The nanobody studied here covers a mostly helical surface on the C-terminal domain of rat glutathione S-transferase alpha-4, where methionine, isoleucine and leucine side chains lie among acidic and other polar residues.

Target sequence: DLKERVRIDMYADGTQDLMMMIIGAPFKAPQEKEESLALAVKRAKNRYFPVFEKILKDHGEAFLVGNQLSWADIQLLEAILMVEEVSAPVLSDFPLLQAFKTRISNIPTIKKFLQPGSQRKPPP

Starting nanobody sequence: QLQLVESGGGLVQAGGSLRLSCTASGSDYNMGWFRQGPGKEREFVAYIFLDGGGTYYADSVKGRFTISRDNAKNTLYLQMNSLKSEDTAVYYCAATKIFSRKPDVWGKGTRVTVSS

Structure prediction before any mutation:
């Protein structure tokens, strides 16, 4: 419904800012690249992940919005995986995000996308 | 596999406008535009996430360029207004697979030359 769609868009927008810092980093000067990646990890730990940890705690369900998978969940998982590639222990203080990562990663359609070799396979 | 084909490049006078297109063979990708000017490294221009949620621009083009996508046509656009000589570059379309931290697929590029 409309309220859920607004929340989905709001949460997705927050994670997209974080992801853009990481996606853009290889195209910066070397010093700026390392600074951008370090800043992304710092903001994830100090700003974005604490907010999502609290959302998961307050919502009490398996998903960020409602009781079904949404783009908000997919974008948060994307952001988590991207930050972990830069700094592996980033989730050490966020047990609900750790559980979220495992839970969403094991949904069959998502698990298929995460398989080695392809994020998306072309049709036969 | 995903293929990206850019078009719309050409010669344009400073202050003018140009619209680039990038046709993709698939639709489940975040997409963006990058460019490489003469003697320069490839640099970020604009990015749009799958579902059209977020758009992001390099500071040098913010307010002048607009990125958009038409999912029905699997086409990414870059509307470039108020062009400057420093916008002269080969412009590349790029796609990022879901759950990938960097562009995996690149087009071959389309040349934009801005004359004064």
């Amino acid at each position: 419904d409309l309220k859920e769609r607004v929340r989905i868009d709001m949460y997705a927008d927050g994670t997209q800012d974080l992801m853009m810092m990481i996606i853009g980093a290889p195209f910066k000067a070397p010093q700026e690249k390392e600074e951008s990646l370090a800043l992304a990890v710092k903001r994830a730990k100090n700003r974005y992940f604490p907010v999502f940890e609290k959302i998961l705690k307050d919502h009490g369900e398996a998903f960020l919005v409602g009781n079904q998978l949404s783009w908000a969940d997919i974008q948060l998982l994307e952001a988590i995986l991207m930050v972990e590639e830069v700094s592996a222990p980033v989730l050490s203080d966020f047990p609900l995000l750790q559980a979220f990562k495992t839970r969403i990663s094991n949904i069959p359609t998502i698990k298929k996308f995460l398989q080695p070799g392809s994020q998306r396979k072309p049709p036969p | 596999q995903l293929q990206l084909v850019e078009s719309g490049g050409g010669l344009v006078q400073a202050g003018g406008s140009l619209r680039l297109s990038c046709t993709a063979s698939g639709s489940d990708y975040n997409m963006g535009w990058f460019r490489q000017g003469p003697g320069k490294e490839r640099e970020f221009v604009a990015y749009i996430f799958l579902d059209g949620g977020g758009t992001y621009y390099a500071d040098s083009v913010k307010g002048r360029f607009t990125i958009s996508r038409d999912n029905a046509k699997n086409t990414l656009y870059l509307q470039m207004n108020s062009l400057k000589s420093e916008d002269t570059a080969v412009y590349y379309c790029a796609a990022t697979k879901i759950f990938s931290r960097k562009p995996d697929v690149w087009g071959k590029g389309t040349r934009v030359t801005v004359s004064s």

Residues are numbered sequentially along each chain, without an antibody numbering scheme. Every complex is a computed model, and every outcome is a prediction rather than a measurement. The designs form a ranked series in which each carries substitutions in the binder and is compared with its parent, the best design so far.

## Design 1: F99T and R101K

Together, F99T and R101K give a large predicted loss. In the parent, F99 sits among target I74, L77, L81, I110, F113 and L114, while R101 forms a salt bridge with target E85. The variant cannot be placed reliably. Threonine probably fills this hydrophobic pocket poorly, although the substitutions are not separated.

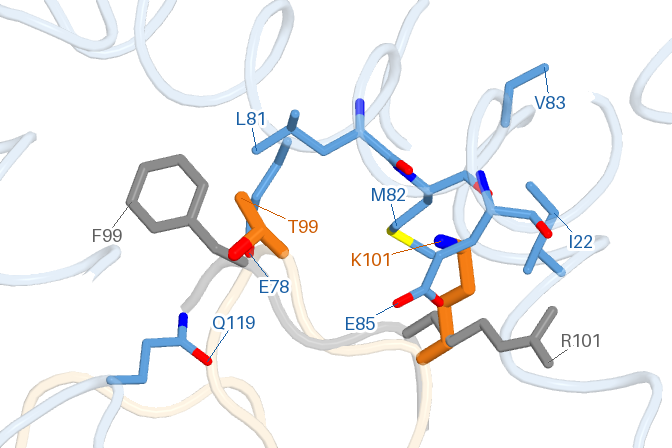
F99T and R101K laid onto the parent's pose, with old side chains gray, new ones orange and target residues, including E78, L81 and E85, blue. These views use one predicted model apiece and draw its polar contacts as dashes; only those that persist from model to model count as bonds in the text.

## Design 2: D28R

D28R scores about level with the parent, which is retained. The aspartate lies against target R120, whereas the arginine only grazes target W71. Tolerance of a charge reversal suggests that this position contributes little.

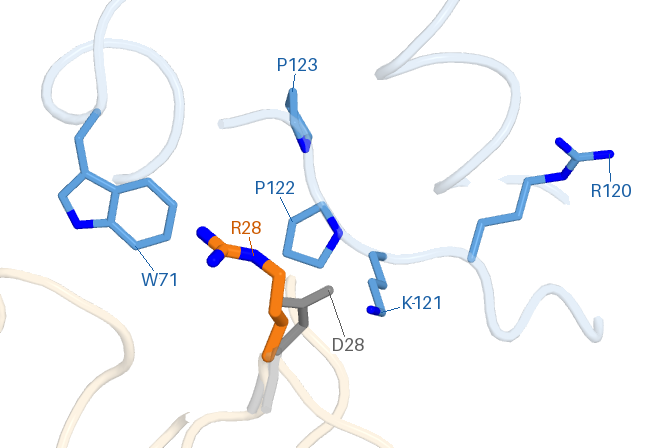
D28R with target W71, R120 and K121.

## Design 3: F49S and G54S

F49S with G54S is predicted to destabilize the complex severely. The parent's F49 covers target Q16, M19, M20 and I23, and its G54 backbone hydrogen-bonds to Q16. No dependable arrangement emerges, which could reflect lost aromatic packing, a side chain replacing glycine, or both.

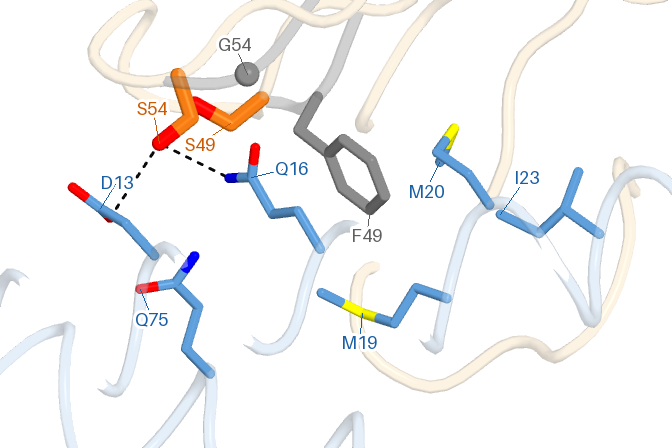
F49S and G54S with target Q16, M19, M20 and I23.

## Design 4: I98L

The predicted effect of I98L is positive, and this design becomes the parent. Isoleucine rests against target E78, while leucine only brushes target W71 and E78. Next door, the backbone of binder F99 gains a hydrogen bond to target R120, so the altered branching may help by letting the loop settle differently.

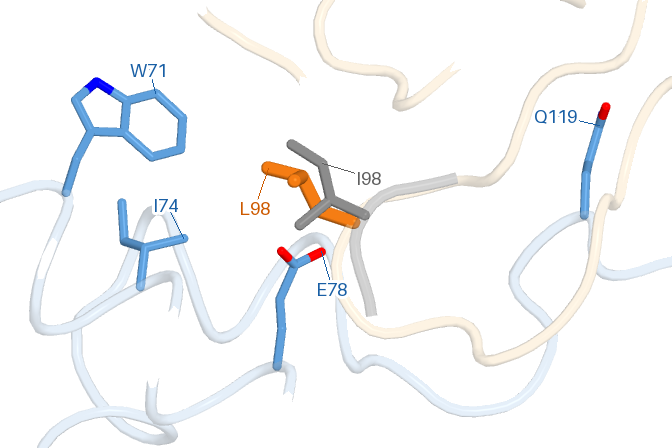
I98L with target W71, I74 and E78.

## Design 5: F49N

F49N scores far below the parent. Phenylalanine lies across target Q16, M19 and M20, and the asparagine variant finds no convincing fit. A small polar amide is probably a poor partner for these methionines.

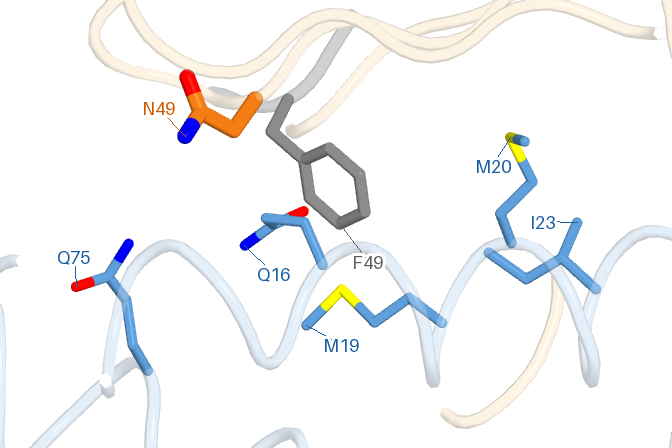
F49N with target Q16, M19 and M20.

## Design 6: F99E and R101A

By the model, F99E with R101A is much less likely to bind. Glutamate would bring a charge into the pocket occupied by binder F99, close to acidic target E78, and alanine cannot keep the salt bridge to target E85. Both explanations are inferences, since the variant's placement is uncertain.

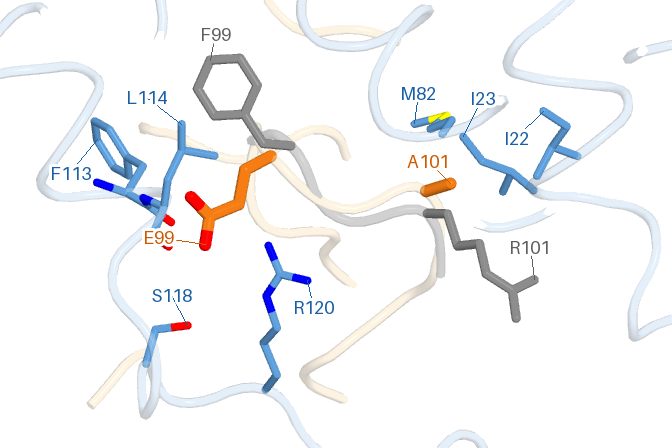
F99E and R101A laid onto the parent's pose, with target M82, F113 and L114.

## Design 7: F49M and R101S

Combining F49M and R101S has a strongly negative predicted effect. The binder gives up the ring that meets target M19 and M20, along with the arginine that reaches target I22, M82 and E85. Methionine may lack the required flat shape, but there is no trustworthy structure, and this design alone cannot assign the loss.

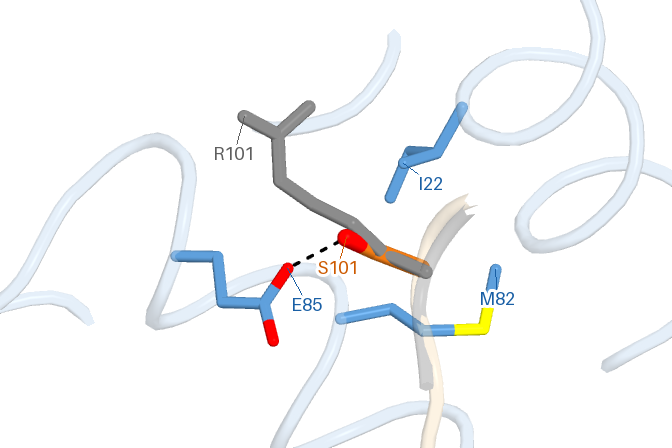
R101S with target I22, M82 and E85.

## Design 8: G54Y

G54Y brings a steep predicted loss. Glycine's backbone hydrogen-bonds to target Q16, whereas the tyrosine's contacts cannot be established. The ring may crowd this close approach, or the loop may need glycine's flexibility.

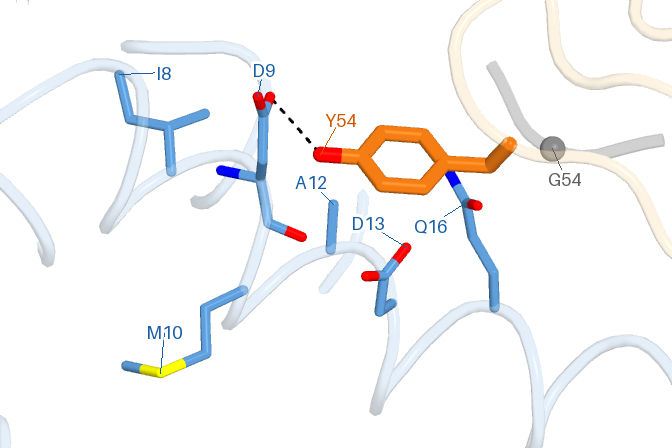
G54Y with target A12, D13 and Q16.

## Design 9: L98N and F99R

With L98N and F99R, the design scores far below the parent. L98 has only light contact to lose, while F99 fills the hydrophobic pocket and bonds through its backbone to target E78 and R120. The cost of burying arginine is a plausible cause, though the binding mode is unresolved and L98N may contribute.

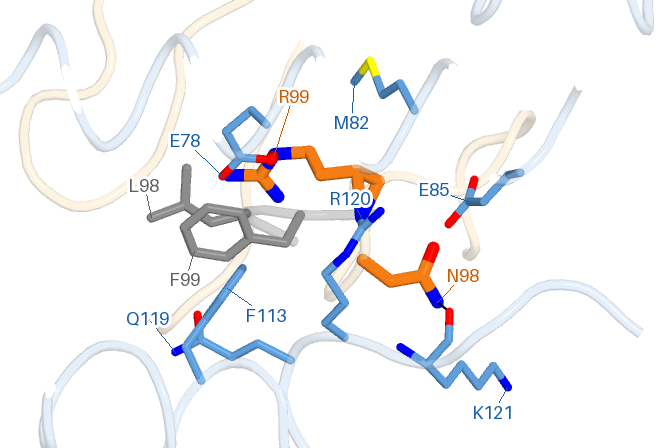
L98N and F99R with target E78, F113 and R120.

## Design 10: Y56R and R101S

Y56R with R101S is predicted to stabilize the complex, and both are carried forward. Tyrosine hydrogen-bonds to target D17. Arginine instead forms salt bridges with target D13 and D17 and bonds to the D13 backbone, while still lying against Q16 and M20. S101 exchanges the salt bridge to target E85 for a hydrogen bond, keeping contact with target M82 but not I22.

Elsewhere, binder D28 gains a salt bridge to target R120 and binder L98 settles against target E78, while the backbone bonds from G54 to target Q16 and from F99 to target R120 disappear. Charge pairing at position 56 could explain the gain, but neither substitution is tested alone.

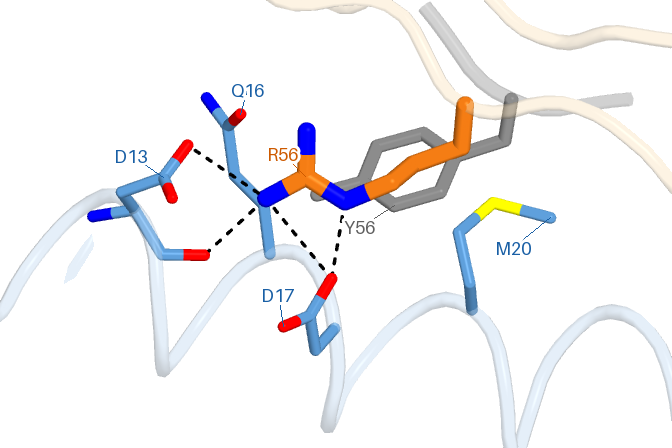
Y56R with target D13, Q16, D17 and M20.

## Design 11: L98V and S100L

A large predicted loss follows from L98V with S100L. In the parent, L98 contacts target E78 and F113, and S100 just reaches target M82. The new contacts are uncertain, but a shorter, beta-branched residue on one side of binder F99 or added bulk on the other could displace it.

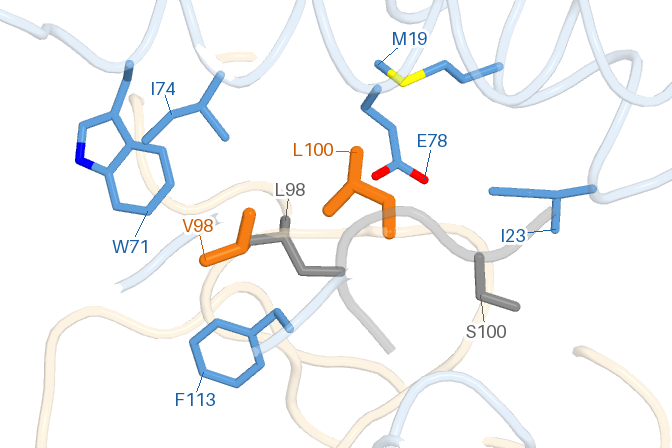
L98V and S100L with target M19, I23, E78 and F113.

## Design 12: S100F

S100F alone makes the nanobody far less likely to bind, by the model. Serine's faint contact with target M82 does not explain so large an effect, and the variant has no well-defined placement. There may simply be too little room for a ring.

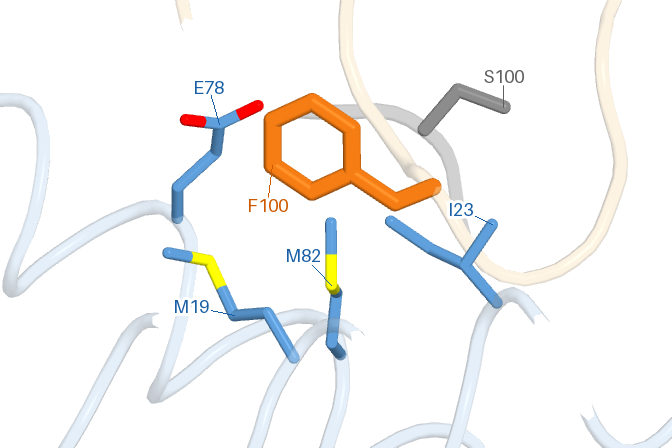
S100F laid onto the parent's pose, with target M19, I23, E78 and M82.

## Design 13: Y47F

The predicted effect of Y47F is neutral, and the parent stays. Either ring rests on target M20 and I23, suggesting that the hydroxyl is dispensable. The salt bridge from binder D28 to target R120 is lost at no evident cost.

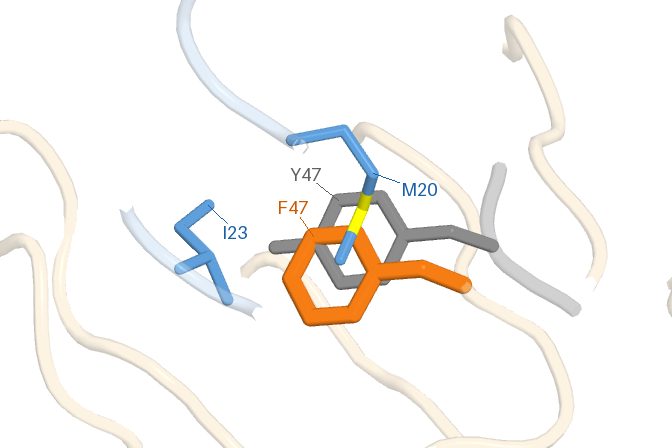
Y47F with target M20 and I23.

## Design 14: R56E

R56E is predicted to destabilize the complex greatly. It puts a negative charge where arginine pairs with target D13 and D17, and no reliable complex results. Repulsion is the likely reason, since this site accommodates both neutral tyrosine and positive arginine.

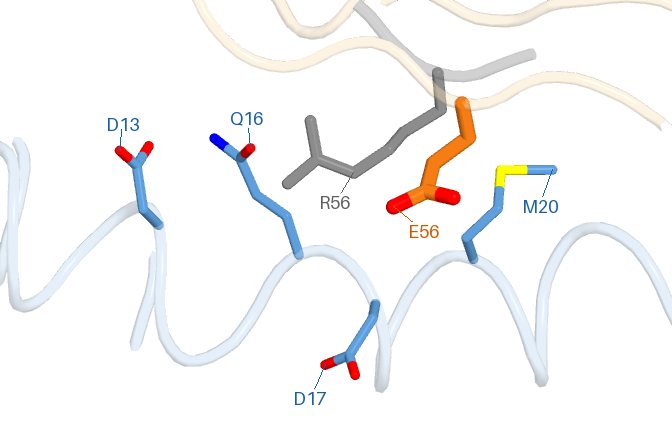
R56E with target D13, Q16 and D17.

## Design 15: D51V

D51V gives a large predicted gain and becomes part of the parent. Aspartate lies against target W71 and Q75, whereas valine meets target W71 and I74. Binder F49 also regains contact with target I23, although D28 parts from target R120 and L98 from target E78. Valine probably suits this nonpolar patch because it avoids the cost of stripping water from a carboxylate.

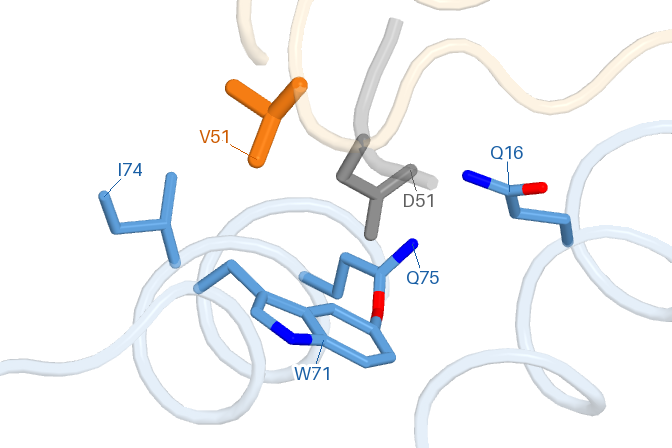
D51V with target W71, I74 and Q75.

## Design 16: S101I

S101I scores below the parent. Serine touches target M82 and hydrogen-bonds to target E85. Isoleucine lies against target E85 and P123 but cannot make that bond, and binder L98 loses contact with target F113. The acidic E85 appears to favor a polar partner.

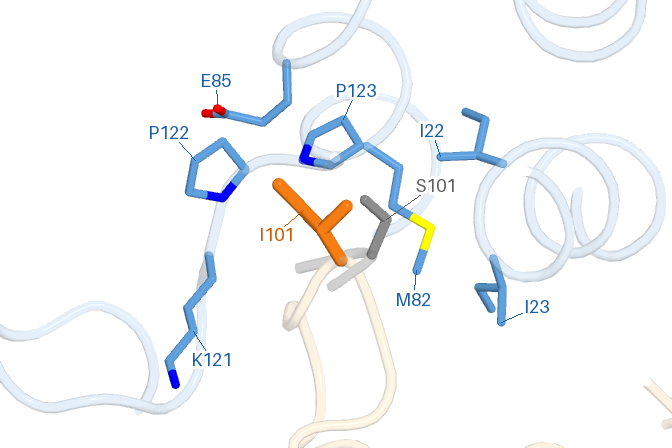
S101I with target M82, E85 and P123.

## Design 17: S100E and S101T

S100E with S101T leaves the prediction essentially unchanged, and neither is kept. E100 only skims target M82, much as serine does. T101 preserves the hydrogen bond to target E85 and adds contact with target I22, consistent with a useful role for the hydroxyl.

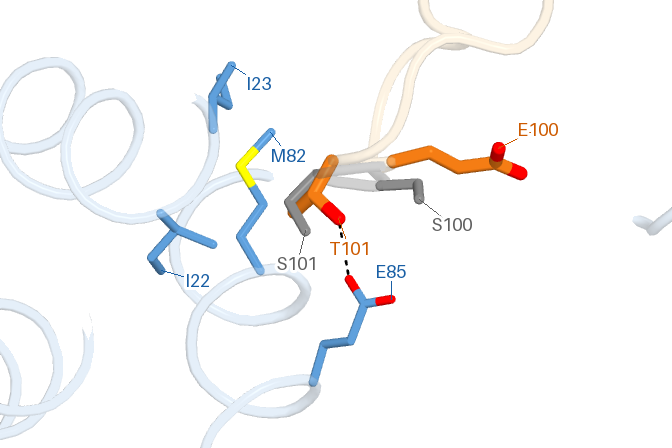
S100E and S101T with target I22, M82 and E85.

## Design 18: F49N and L50Y

For F49N with L50Y, the predicted effect is strongly negative. The parent's F49 spans target Q16, M19, M20 and I23, while L50 makes no consistent contact. The variant's orientation is unclear. F49N alone causes a large loss in design 5 and may suffice here, leaving the effect of L50Y unknown.

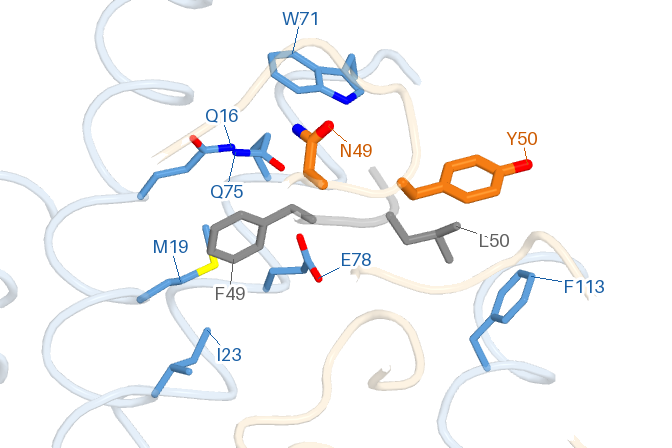
F49N and L50Y with target Q16, M19, I23 and W71.

## What the predictions favor

The best design overall is design 15, which carries D51V, Y56R, I98L and R101S. It scores far above the starting nanobody, and its interface is modeled with confidence.

Final sequence: QLQLVESGGGLVQAGGSLRLSCTASGSDYNMGWFRQGPGKEREFVAYIFLVGGGTRYADSVKGRFTISRDNAKNTLYLQMNSLKSEDTAVYYCAATKLFSSKPDVWGKGTRVTVSS

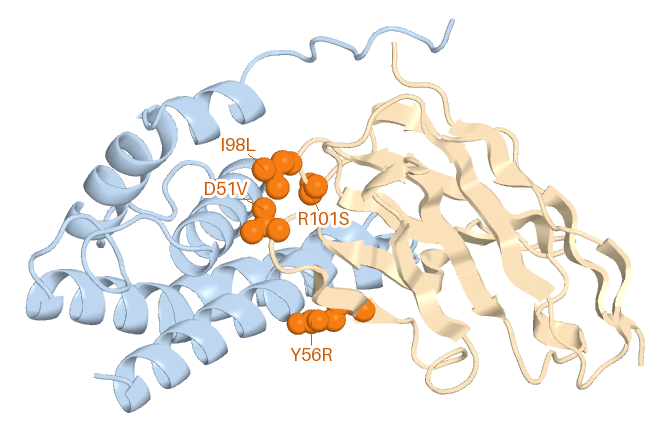
The final complex, with the target pale blue, the binder pale orange and the side chains that differ from the start as orange spheres.

The predictions favor a binder built around phenylalanines at 49 and 99. F49 covers target M19, M20 and I23, and F99 fills the pocket lined by target I74, L77, L81, I110, F113 and L114. Every design replacing either scores far lower, although F99 is only changed alongside other residues. An aromatic ring at 47, with or without a hydroxyl, extends the nonpolar contact.

Around this core, the favored binder has a small hydrophobic residue at 51 against target W71 and I74, arginine at 56 facing target D13 and D17, and a hydrogen-bond donor such as serine or threonine at 101 for target E85. Leucine is preferred to isoleucine at 98, and glycine is best retained at 54. The predictions argue against polar replacements for either phenylalanine, negative charge at 51 or 56, large hydrophobic side chains at 54 or 100, and isoleucine at 101.